# Mutating an antibody Fv against a bacterial ThiS family protein

Target, a bacterial ThiS family protein: MAGNIELHAFMGLADVFRQRQWSNPHAFCLDADLTGKALLAALDIDASNVEVMFINRKAFAVDCARIHPGDRVALVPPGVPGPHRFLLGFKNR

Starting antibody Fv: VH: EVQLQQSGTVLARPGASVKMSCKASGYTFAEYYTHWVKQRPGQGLEWIGTINSIIKLISYNQKFKGKAKLTAVTSASTAYMEVSSLTNEDSAVYYCTRRNAASEEKSQYWGQGTSVTVSS VL: DVLMTQTPLSLPVSLGDQASISCRSSQSFPEFFLRSGVEWYLQKPGQSPKLLIYKVSNRYSGVPDRFSGSGSGTDFTLKISRVEAEDLGVYYCFQSYGPRTFGGGTKLEIK

Modelled complex:
């Protein structure tokens, strides 16, 4: 069951994507589920650099995150204070 | 045990291209990425680029854009690098390094290197 | 690109000495990334490089505790508390924030 992933990086992680010459958002086809850890390993991004993953606008810790084909995923670094929550979709929780 | 086996020594003429390989064996990793590193004789290490074929991300050192092309065949656990328009500056040992997606131990594997010699 | 400037280029020592190798990045990393992308490698003659230290200060599996890494801001250091013959070779620092870069290398050799 294949589906396109839409991957967004925010704040300092957007800078990482830019420095690595990656599109942001980045789209790719996924054929099977990934764990949050497996996605970060594939990105060569340490889990300590991601505080929360939003999957279809719902917040998950990296250890609890599962990504299915077709999901919209957002990566948020540590230290994002409350004023940015609205922009990241925390309001929809 | 996991091993990265790189293709053999290449003797090439200026202006030619070379395509070298890096195959993982021993057991299958869930997910990983491949870096390529150049080392000219008596010189330091120089990062060429990175490929992850599962999420379709490629990143190049600007110096090697247009010179090196990274590809992978995931079902064969093999990454490839093609170096084009060869000159004497391309004579080097080229290493691949791959990492196990299980990030807890930060397991890292290096190939034995592929020696490329460009001579007229 | 982030340059990693490594000093010294050559470090002659006697066995049992302490050795210290410095690496300076040309720019600061974002605070959340500061420690996670800096690594140290050893390459012995005729061998592939081997990881010693990741995340600035974490020893890779099997690396003796005489190796230690530290650093903050743009300044990073690898120390060897008591040099042994097996430690001889070329040391490289490395950053993975963006396009990866190695330091120029430090050759640890006997006086």
């Amino acid at each position: 069951m294949a589906g396109n992933i839409e991957l967004h990086a925010f704040m300092g992680l957007a800078d990482v994507f830019r420095q690595r010459q990656w599109s942001n958002p980045h789209a790719f086809c996924l054929d099977a589920d990934l764990t949050g850890k497996a996605l970060l390993a594939a990105l060569d991004i340490d889990a300590s650099n991601v505080e929360v993953m939003f999957i279809n606008r719902k917040a998950f810790a990296v250890d609890c995150a599962r990504i299915h084909p077709g999901d919209r995923v957002a990566l948020v670094p540590p230290g994002v204070p409350g004023p940015h929550r609205f922009l990241l979709g925390f309001k929809n929780r | 045990e996991v091993q990265l086996q790189q293709s053999g020594t290449v003797l090439a003429r200026p202006g030619a291209s070379v395509k070298m390989s890096c195959k993982a064996s021993g057991y299958t990793f869930a997910e990983y990425y491949t870096h390529w590193v150049k080392q000219r004789p008596g010189q330091g290490l120089e990062w060429i680029g990175t490929i992850n074929s599962i999420i379709k991300l490629i990143s190049y050192n600007q110096k090697f854009k247009g010179k090196a092309k990274l590809t992978a065949v995931t079902s064969a656990s093999t990454a490839y690098m093609e170096v084009s328009s060869l000159t004497n500056e391309d004579s080097a040992v080229y290493y691949c390094t791959r990492r196990n997606a299980a990030s807890e131990e930060k397991s890292q594997y290096w190939g034995q290197g592929t020696s490329v010699t460009v001579s007229s | 690109d982030v340059l990693m400037t490594q000093t010294p280029l050559s470090l002659p020592v006697s066995l049992g000495d302490q050795a210290s190798i410095s690496c300076r990045s040309s720019q600061s990393f974002p605070e959340f990334f500061l420690r996670s992308g800096v690594e140290w490698y050893l390459q012995k003659p005729g061998q592939s490089p081997k990881l010693l230290i990741y995340k600035v200060s974490n020893r890779y599996s099997g690396v003796p505790d005489r190796f230690s890494g530290s650093g903050s801001g743009t300044d990073f250091t690898l120390k060897i508390s008591r040099v042994e013959a097996e430690d001889l070779g070329v040391y490289y620092c490395f950053q993975s924030y963006g396009p990866r870069t190695f330091g120029g290398g430090t050759k640890l050799e006997i006086k």

The site centred on target D44 and D46, two acidic loop residues met by arginines and lysines from the antibody. Heavy-chain CDR-H2 lay against W22, H26, F28 and A42, while the light chain covered V16, R20, N49 and the P77–P78 loop.

Every structure and change in binding described here was predicted, not measured. Residues are numbered sequentially along each chain, without an antibody numbering scheme. The starting sequence served as the first lead.

## Light-chain F to S at position 32 and P to T at position 99

The predicted effect of these two mutations on binding was detrimental, and the starting design remained the lead. Light-chain F32 had packed against target G12, L13, N49, P77 and P78, whereas serine only grazed N49. Position 99 barely reached target Q19 and R20 with either residue. Losing the aromatic ring was the likelier cause, though it was not tested alone.

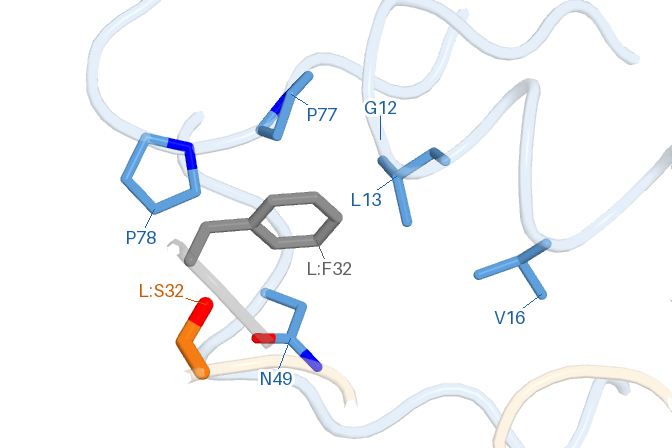
Light-chain F to S at position 32, with the old side chain gray, the new one orange, and target G12, L13, V16, N49, P77 and P78 blue. Only one of the repeated predictions is pictured each time, with dashes for its possible hydrogen bonds; the text follows the consensus of the predictions, so the two can differ.

## Heavy-chain Y to P at position 33

This mutation was a probable improvement in binding and became the current lead. The CDR-H1 tyrosine had packed on target D44 and hydrogen-bonded to it; proline packed on A42 instead. Heavy-chain A102 also gained contact with target L40, and light-chain S36 with D46. A compact residue may have let neighbouring loops settle closer, outweighing the lost bond.

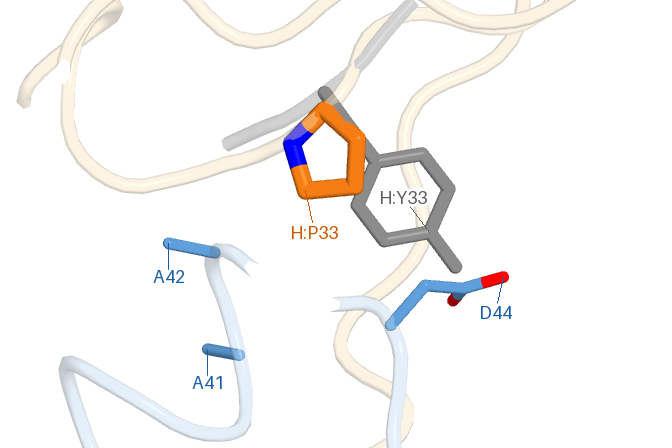
Heavy-chain Y to P at position 33, beside target A41, A42 and D44.

## Light-chain S to A at position 36 and S to Q at position 96

What this pair produced was essentially unaltered predicted binding, so the lead stood. Alanine at 36 still packed on target D46 but gave up the hydrogen bond to N49, which suggested that bond was dispensable. Glutamine at 96 kept the backbone hydrogen bond to target R20, which needs no particular side chain.

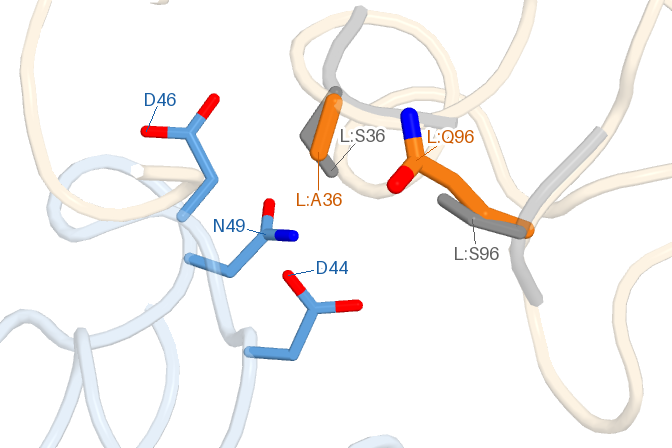
Light-chain S to A at position 36 and S to Q at 96, with target D44, D46 and N49.

## Heavy-chain E to L at position 31 and light-chain S to T at position 36

Against the current lead, these mutations were predicted to make a better binder, and both were carried forward. Threonine kept serine's contacts with target D46 and N49 and added packing on N49, plausibly through its extra methyl group. Leucine, like the glutamate it replaced, only skimmed target A38, A41 and A42, now brushing L34 too. Removing a charge beside these nonpolar residues may also have helped.

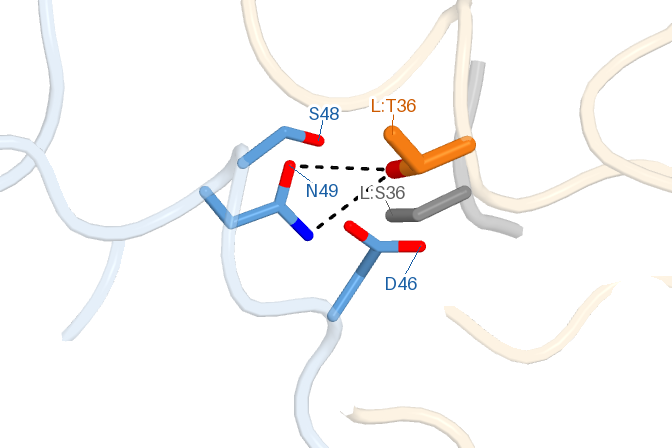
Light-chain S to T at position 36, near target D46, S48 and N49.

## Heavy-chain L to E at position 57

In this model, glutamate appeared to leave the antibody worse at binding, and it was dropped. The CDR-H2 leucine had packed on target W22 and H26. Glutamate hydrogen-bonded to H26 and touched F28 but left W22, while nearby heavy-chain I55 and S59 lost their hydrogen bonds to H26 and R20. This aromatic patch seemed to prefer a hydrophobic partner.

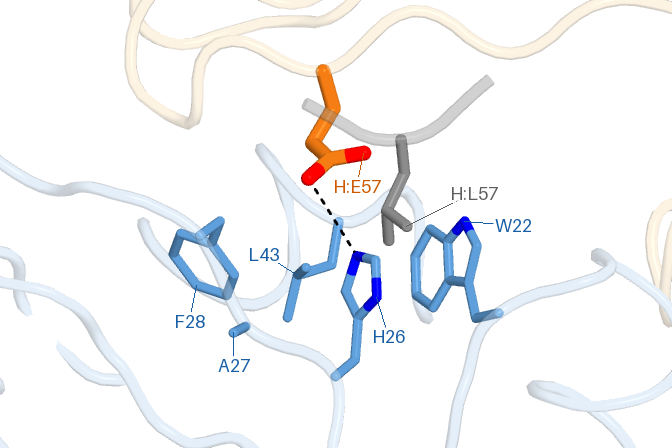
Heavy-chain L to E at position 57, with target W22, H26, A27, F28 and L43.

## Heavy-chain A to E at position 101 and light-chain R to W at position 100

With both in place, the design was predicted to underperform the current lead by a wide margin. Glutamate kept alanine's packing on target D44 and I45 but brought negative charge close to D44 and D46. Tryptophan surrendered arginine's salt bridge to D44, and heavy-chain K106 lost its bridge to D46. Both mutations plausibly spoiled the charge match with the acidic loop.

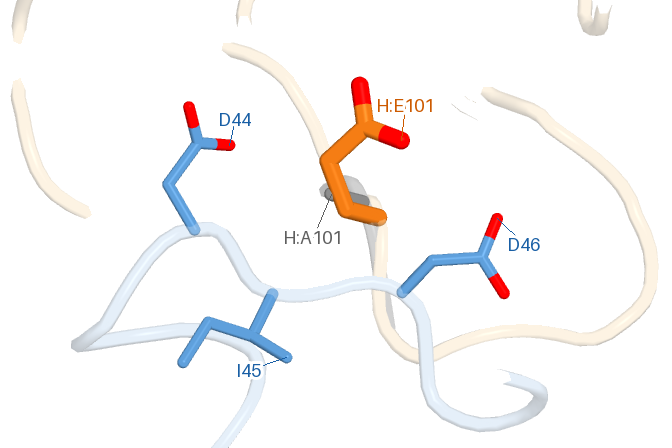
Heavy-chain A to E at position 101, beside target D44, I45 and D46.

## Heavy-chain P to R at position 33

The predicted effect of arginine on binding was strongly detrimental, and the lead kept its proline. That proline had packed on target A42 and D44; with arginine, the complex could not be modelled reliably. Size alone was an incomplete explanation, since tyrosine had fitted here. A third arginine near D44, alongside heavy-chain R99 and light-chain R100, may have crowded too much positive charge together.

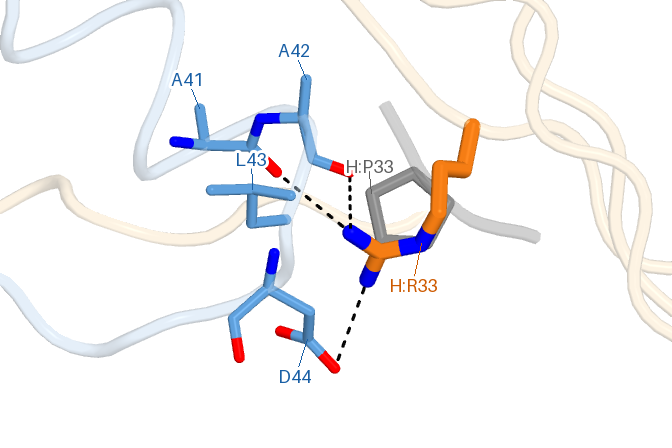
Heavy-chain P to R at position 33, with target A41, A42, L43 and D44.

## Heavy-chain H to R at position 35 and L to T at position 57, and light-chain F to L at position 32

This trio was a probable severe impairment of binding and was discarded. In the lead, heavy-chain H35 had barely reached target D44, L57 had covered W22 and H26, and light-chain F32 had filled the patch around L13 and P78. No dependable binding arrangement emerged, so the damage could not be assigned to any one mutation.

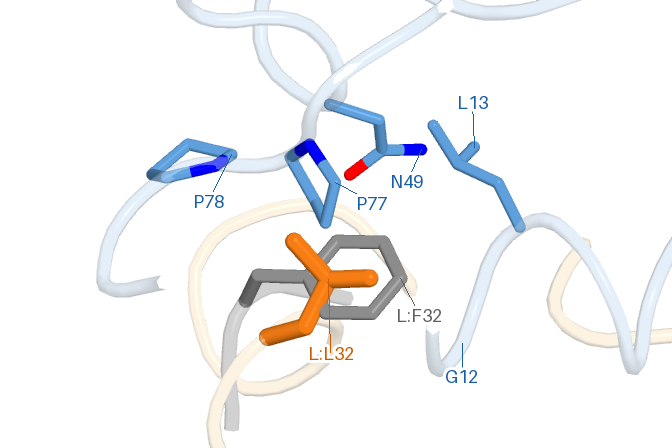
Light-chain F to L at position 32, with target G12, L13, N49, P77 and P78.

## Heavy-chain I to A at position 58 and A to P at position 101

What these mutations produced was much weaker predicted binding, and neither was kept. Position 58 had little target contact before or after. Proline at 101 retained packing on target D44 and I45 and added D46, yet heavy-chain R99 lost packing on D44 and Y60 its backbone bond to Q21. Proline may have distorted CDR-H3, but the contacts did not explain so large a drop.

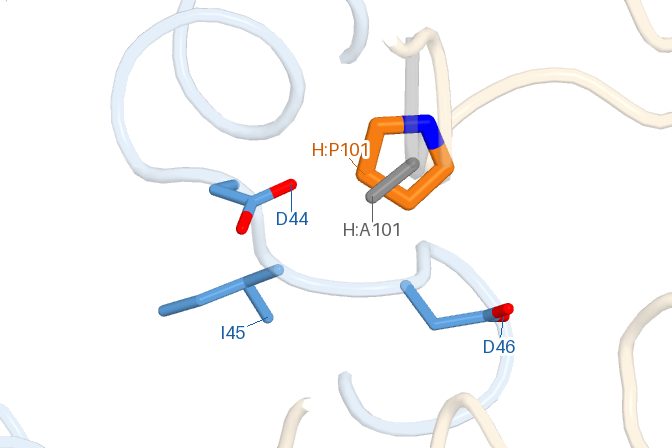
Heavy-chain A to P at position 101, against target D44, I45 and D46.

## Heavy-chain N to D at position 52 and L to R at position 57

Against the current lead, this pair was predicted to make a far poorer binder, and it was set aside. Heavy-chain N52 had rested on target A42, and L57 on W22 and H26. The new complex was too uncertain to read contacts from. Two charges facing largely nonpolar surface were a plausible cause.

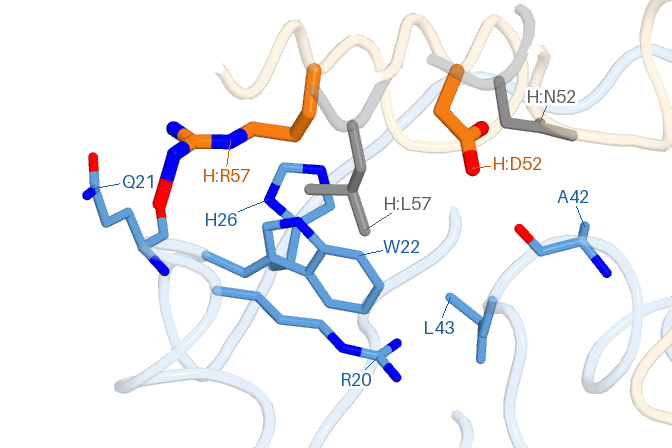
Heavy-chain L to R at position 57 and N to D at 52, with target R20, Q21, W22, H26, A42 and L43.

## Heavy-chain I to A at position 54 and light-chain G to Y at position 98

In this model, the pair appeared to leave the antibody much worse at binding, so the lead was unchanged. Isoleucine had packed on target F28 and L34, while alanine only brushed C29 and L30. Tyrosine gained packing on target Q19, but heavy-chain I55, S59 and Y60 all lost hydrogen bonds. Either lost hydrophobic bulk or added crowding could have unseated CDR-H2.

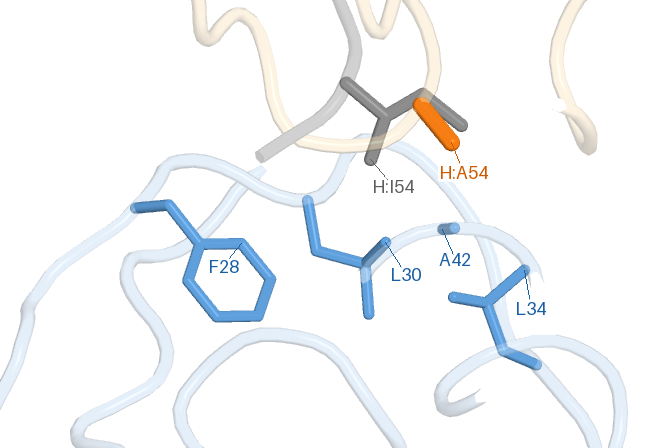
Heavy-chain I to A at position 54, near target F28, L30, L34 and A42.

## Heavy-chain A to W at position 101 and light-chain T to L at position 36

With these mutations in place, the design was predicted to fall far short of the current lead. Tryptophan left alanine's seat on target D44 and I45 for D46 and a backbone bond with A47. Leucine still touched target N49 but lost threonine's hydrogen bond and its packing on D46. The larger side chains may have pushed the acidic loop out of register.

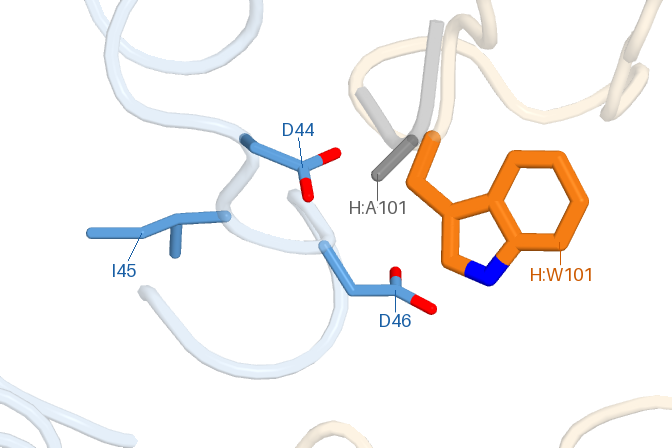
Heavy-chain A to W at position 101, with target D44, I45 and D46.

## Heavy-chain I to L at position 54 and A to L at position 102, and light-chain F to Y at position 33

The predicted effect of these three mutations on binding was favorable, and they gave the new lead. Heavy-chain L102 reached target K37, A41, D46 and A47, where alanine had touched L40 and A41. Light-chain Y33 packed on target G12, N49 and P77, where phenylalanine had only grazed N49. Heavy-chain L54 kept target L34 but released F28.

Heavy-chain S103 gained a backbone bond to target D46 as K106 lost its salt bridge there, and light-chain F32 withdrew from G12 and L13. Broader packing at 102 and 33 probably outweighed the losses, although no mutation was tested separately.

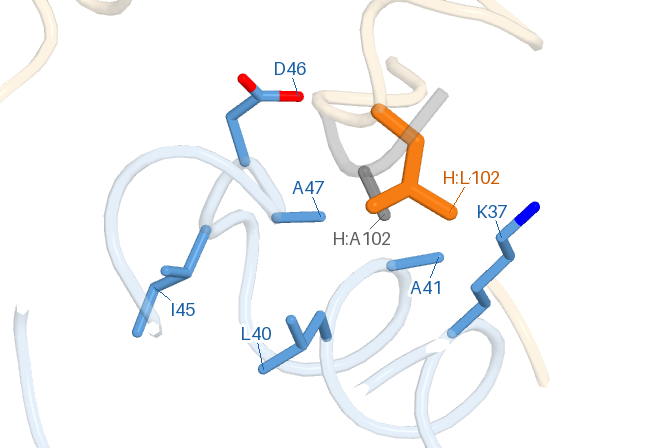
Heavy-chain A to L at position 102, among target K37, L40, A41, I45, D46 and A47.

## Heavy-chain I to R at position 58 and S to D at position 59, and light-chain G to A at position 98

This combination was a probable impairment of binding and was not kept. Aspartate formed a salt bridge with target R20, replacing serine's hydrogen bond to that residue's backbone. However, position 58 lost its backbone bond to target W22, light-chain 98 its bond to R20, and heavy-chain Y60 its bond to Q21. One charge pair apparently could not repay that network.

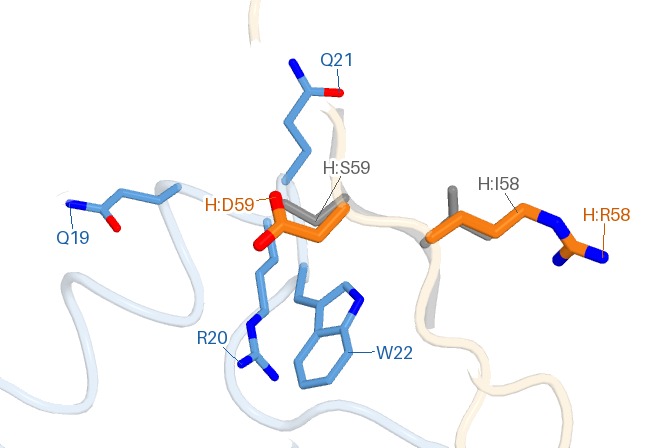
Heavy-chain S to D at position 59 and I to R at 58, with target Q19, R20, Q21 and W22.

## Heavy-chain L to H at position 31 and L to P at position 54, and light-chain P to H at position 99

What this trio produced was far weaker predicted binding, leaving the lead in place. Position 31 stayed peripheral, proline at 54 gave up leucine's packing on target L34, and histidine at 99 loosened contact with Q19. Heavy-chain I55, S59 and Y60 lost hydrogen bonds, as they had in the design with alanine at 54. This suggested that a sizeable aliphatic residue there steadied CDR-H2.

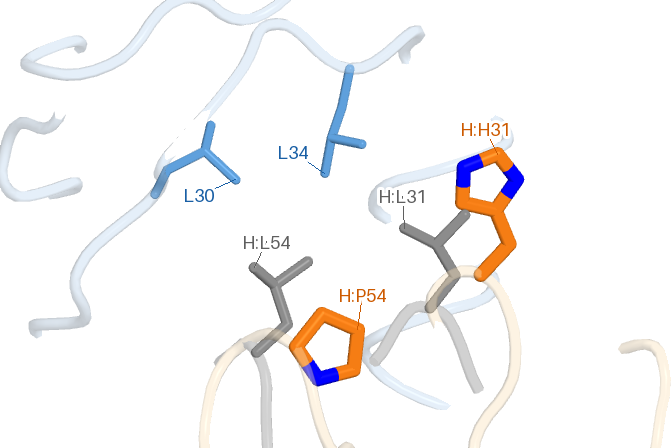
Heavy-chain L to H at position 31 and L to P at 54, near target L30 and L34.

## Heavy-chain N to S at position 52 and E to F at position 104

Against the current lead, this pair was predicted to leave binding about the same, and the lead was retained. Serine swapped packing on target A42 for a hydrogen bond to its backbone. Phenylalanine packed on target K37 and A47, removing both glutamate's salt bridge to K37 and its like-charge approach to D63. Heavy-chain P33 and A101 lost packing on D44, so gains and losses may have cancelled.

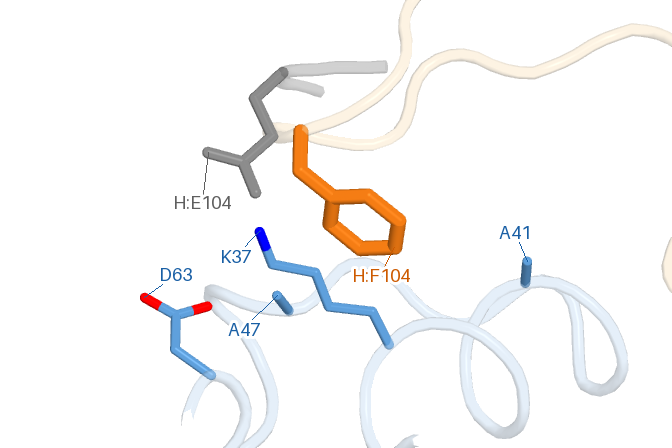
Heavy-chain E to F at position 104, with target K37, A41, A47 and D63.

## The best design and what this target favors

Best design: VH: EVQLQQSGTVLARPGASVKMSCKASGYTFALYPTHWVKQRPGQGLEWIGTINSLIKLISYNQKFKGKAKLTAVTSASTAYMEVSSLTNEDSAVYYCTRRNALSEEKSQYWGQGTSVTVSS VL: DVLMTQTPLSLPVSLGDQASISCRSSQSFPEFYLRTGVEWYLQKPGQSPKLLIYKVSNRYSGVPDRFSGSGSGTDFTLKISRVEAEDLGVYYCFQSYGPRTFGGGTKLEIK

It carried heavy-chain L31, P33, L54 and L102 with light-chain Y33 and T36. Its interface was confidently modelled, and it was predicted to bind far better than the start.

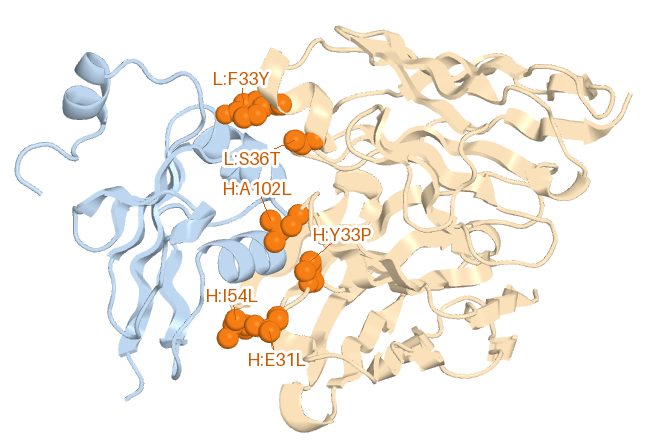
The final complex, with the target pale blue, the antibody pale orange and side chains that differ from the start as orange spheres.

The predictions favored keeping heavy-chain R99 and light-chain R100 paired with target D44, and light-chain K55 with D46. Beside that loop they favored compact residues: proline at heavy-chain 33, alanine at heavy-chain 101 and threonine at light-chain 36. Every replacement of A101 fared badly, though each came with a second mutation.

Around these charges, the models favored hydrophobic packing: aliphatic residues at heavy-chain 54, 55 and 57 against target L34, F28 and W22, leucine at heavy-chain 102 near K37 and A47, and aromatics at light-chain 32 and 33 by P77 and P78. They also favored preserving the backbone hydrogen bonds to target R20, Q21, W22 and H26.

The predictions argued against arginine at heavy-chain 33, charge at 57, alanine or proline at 54, and new acidic residues facing D44 and D46. A new salt bridge or hydrogen bond was generally a poor trade when neighbouring contacts loosened.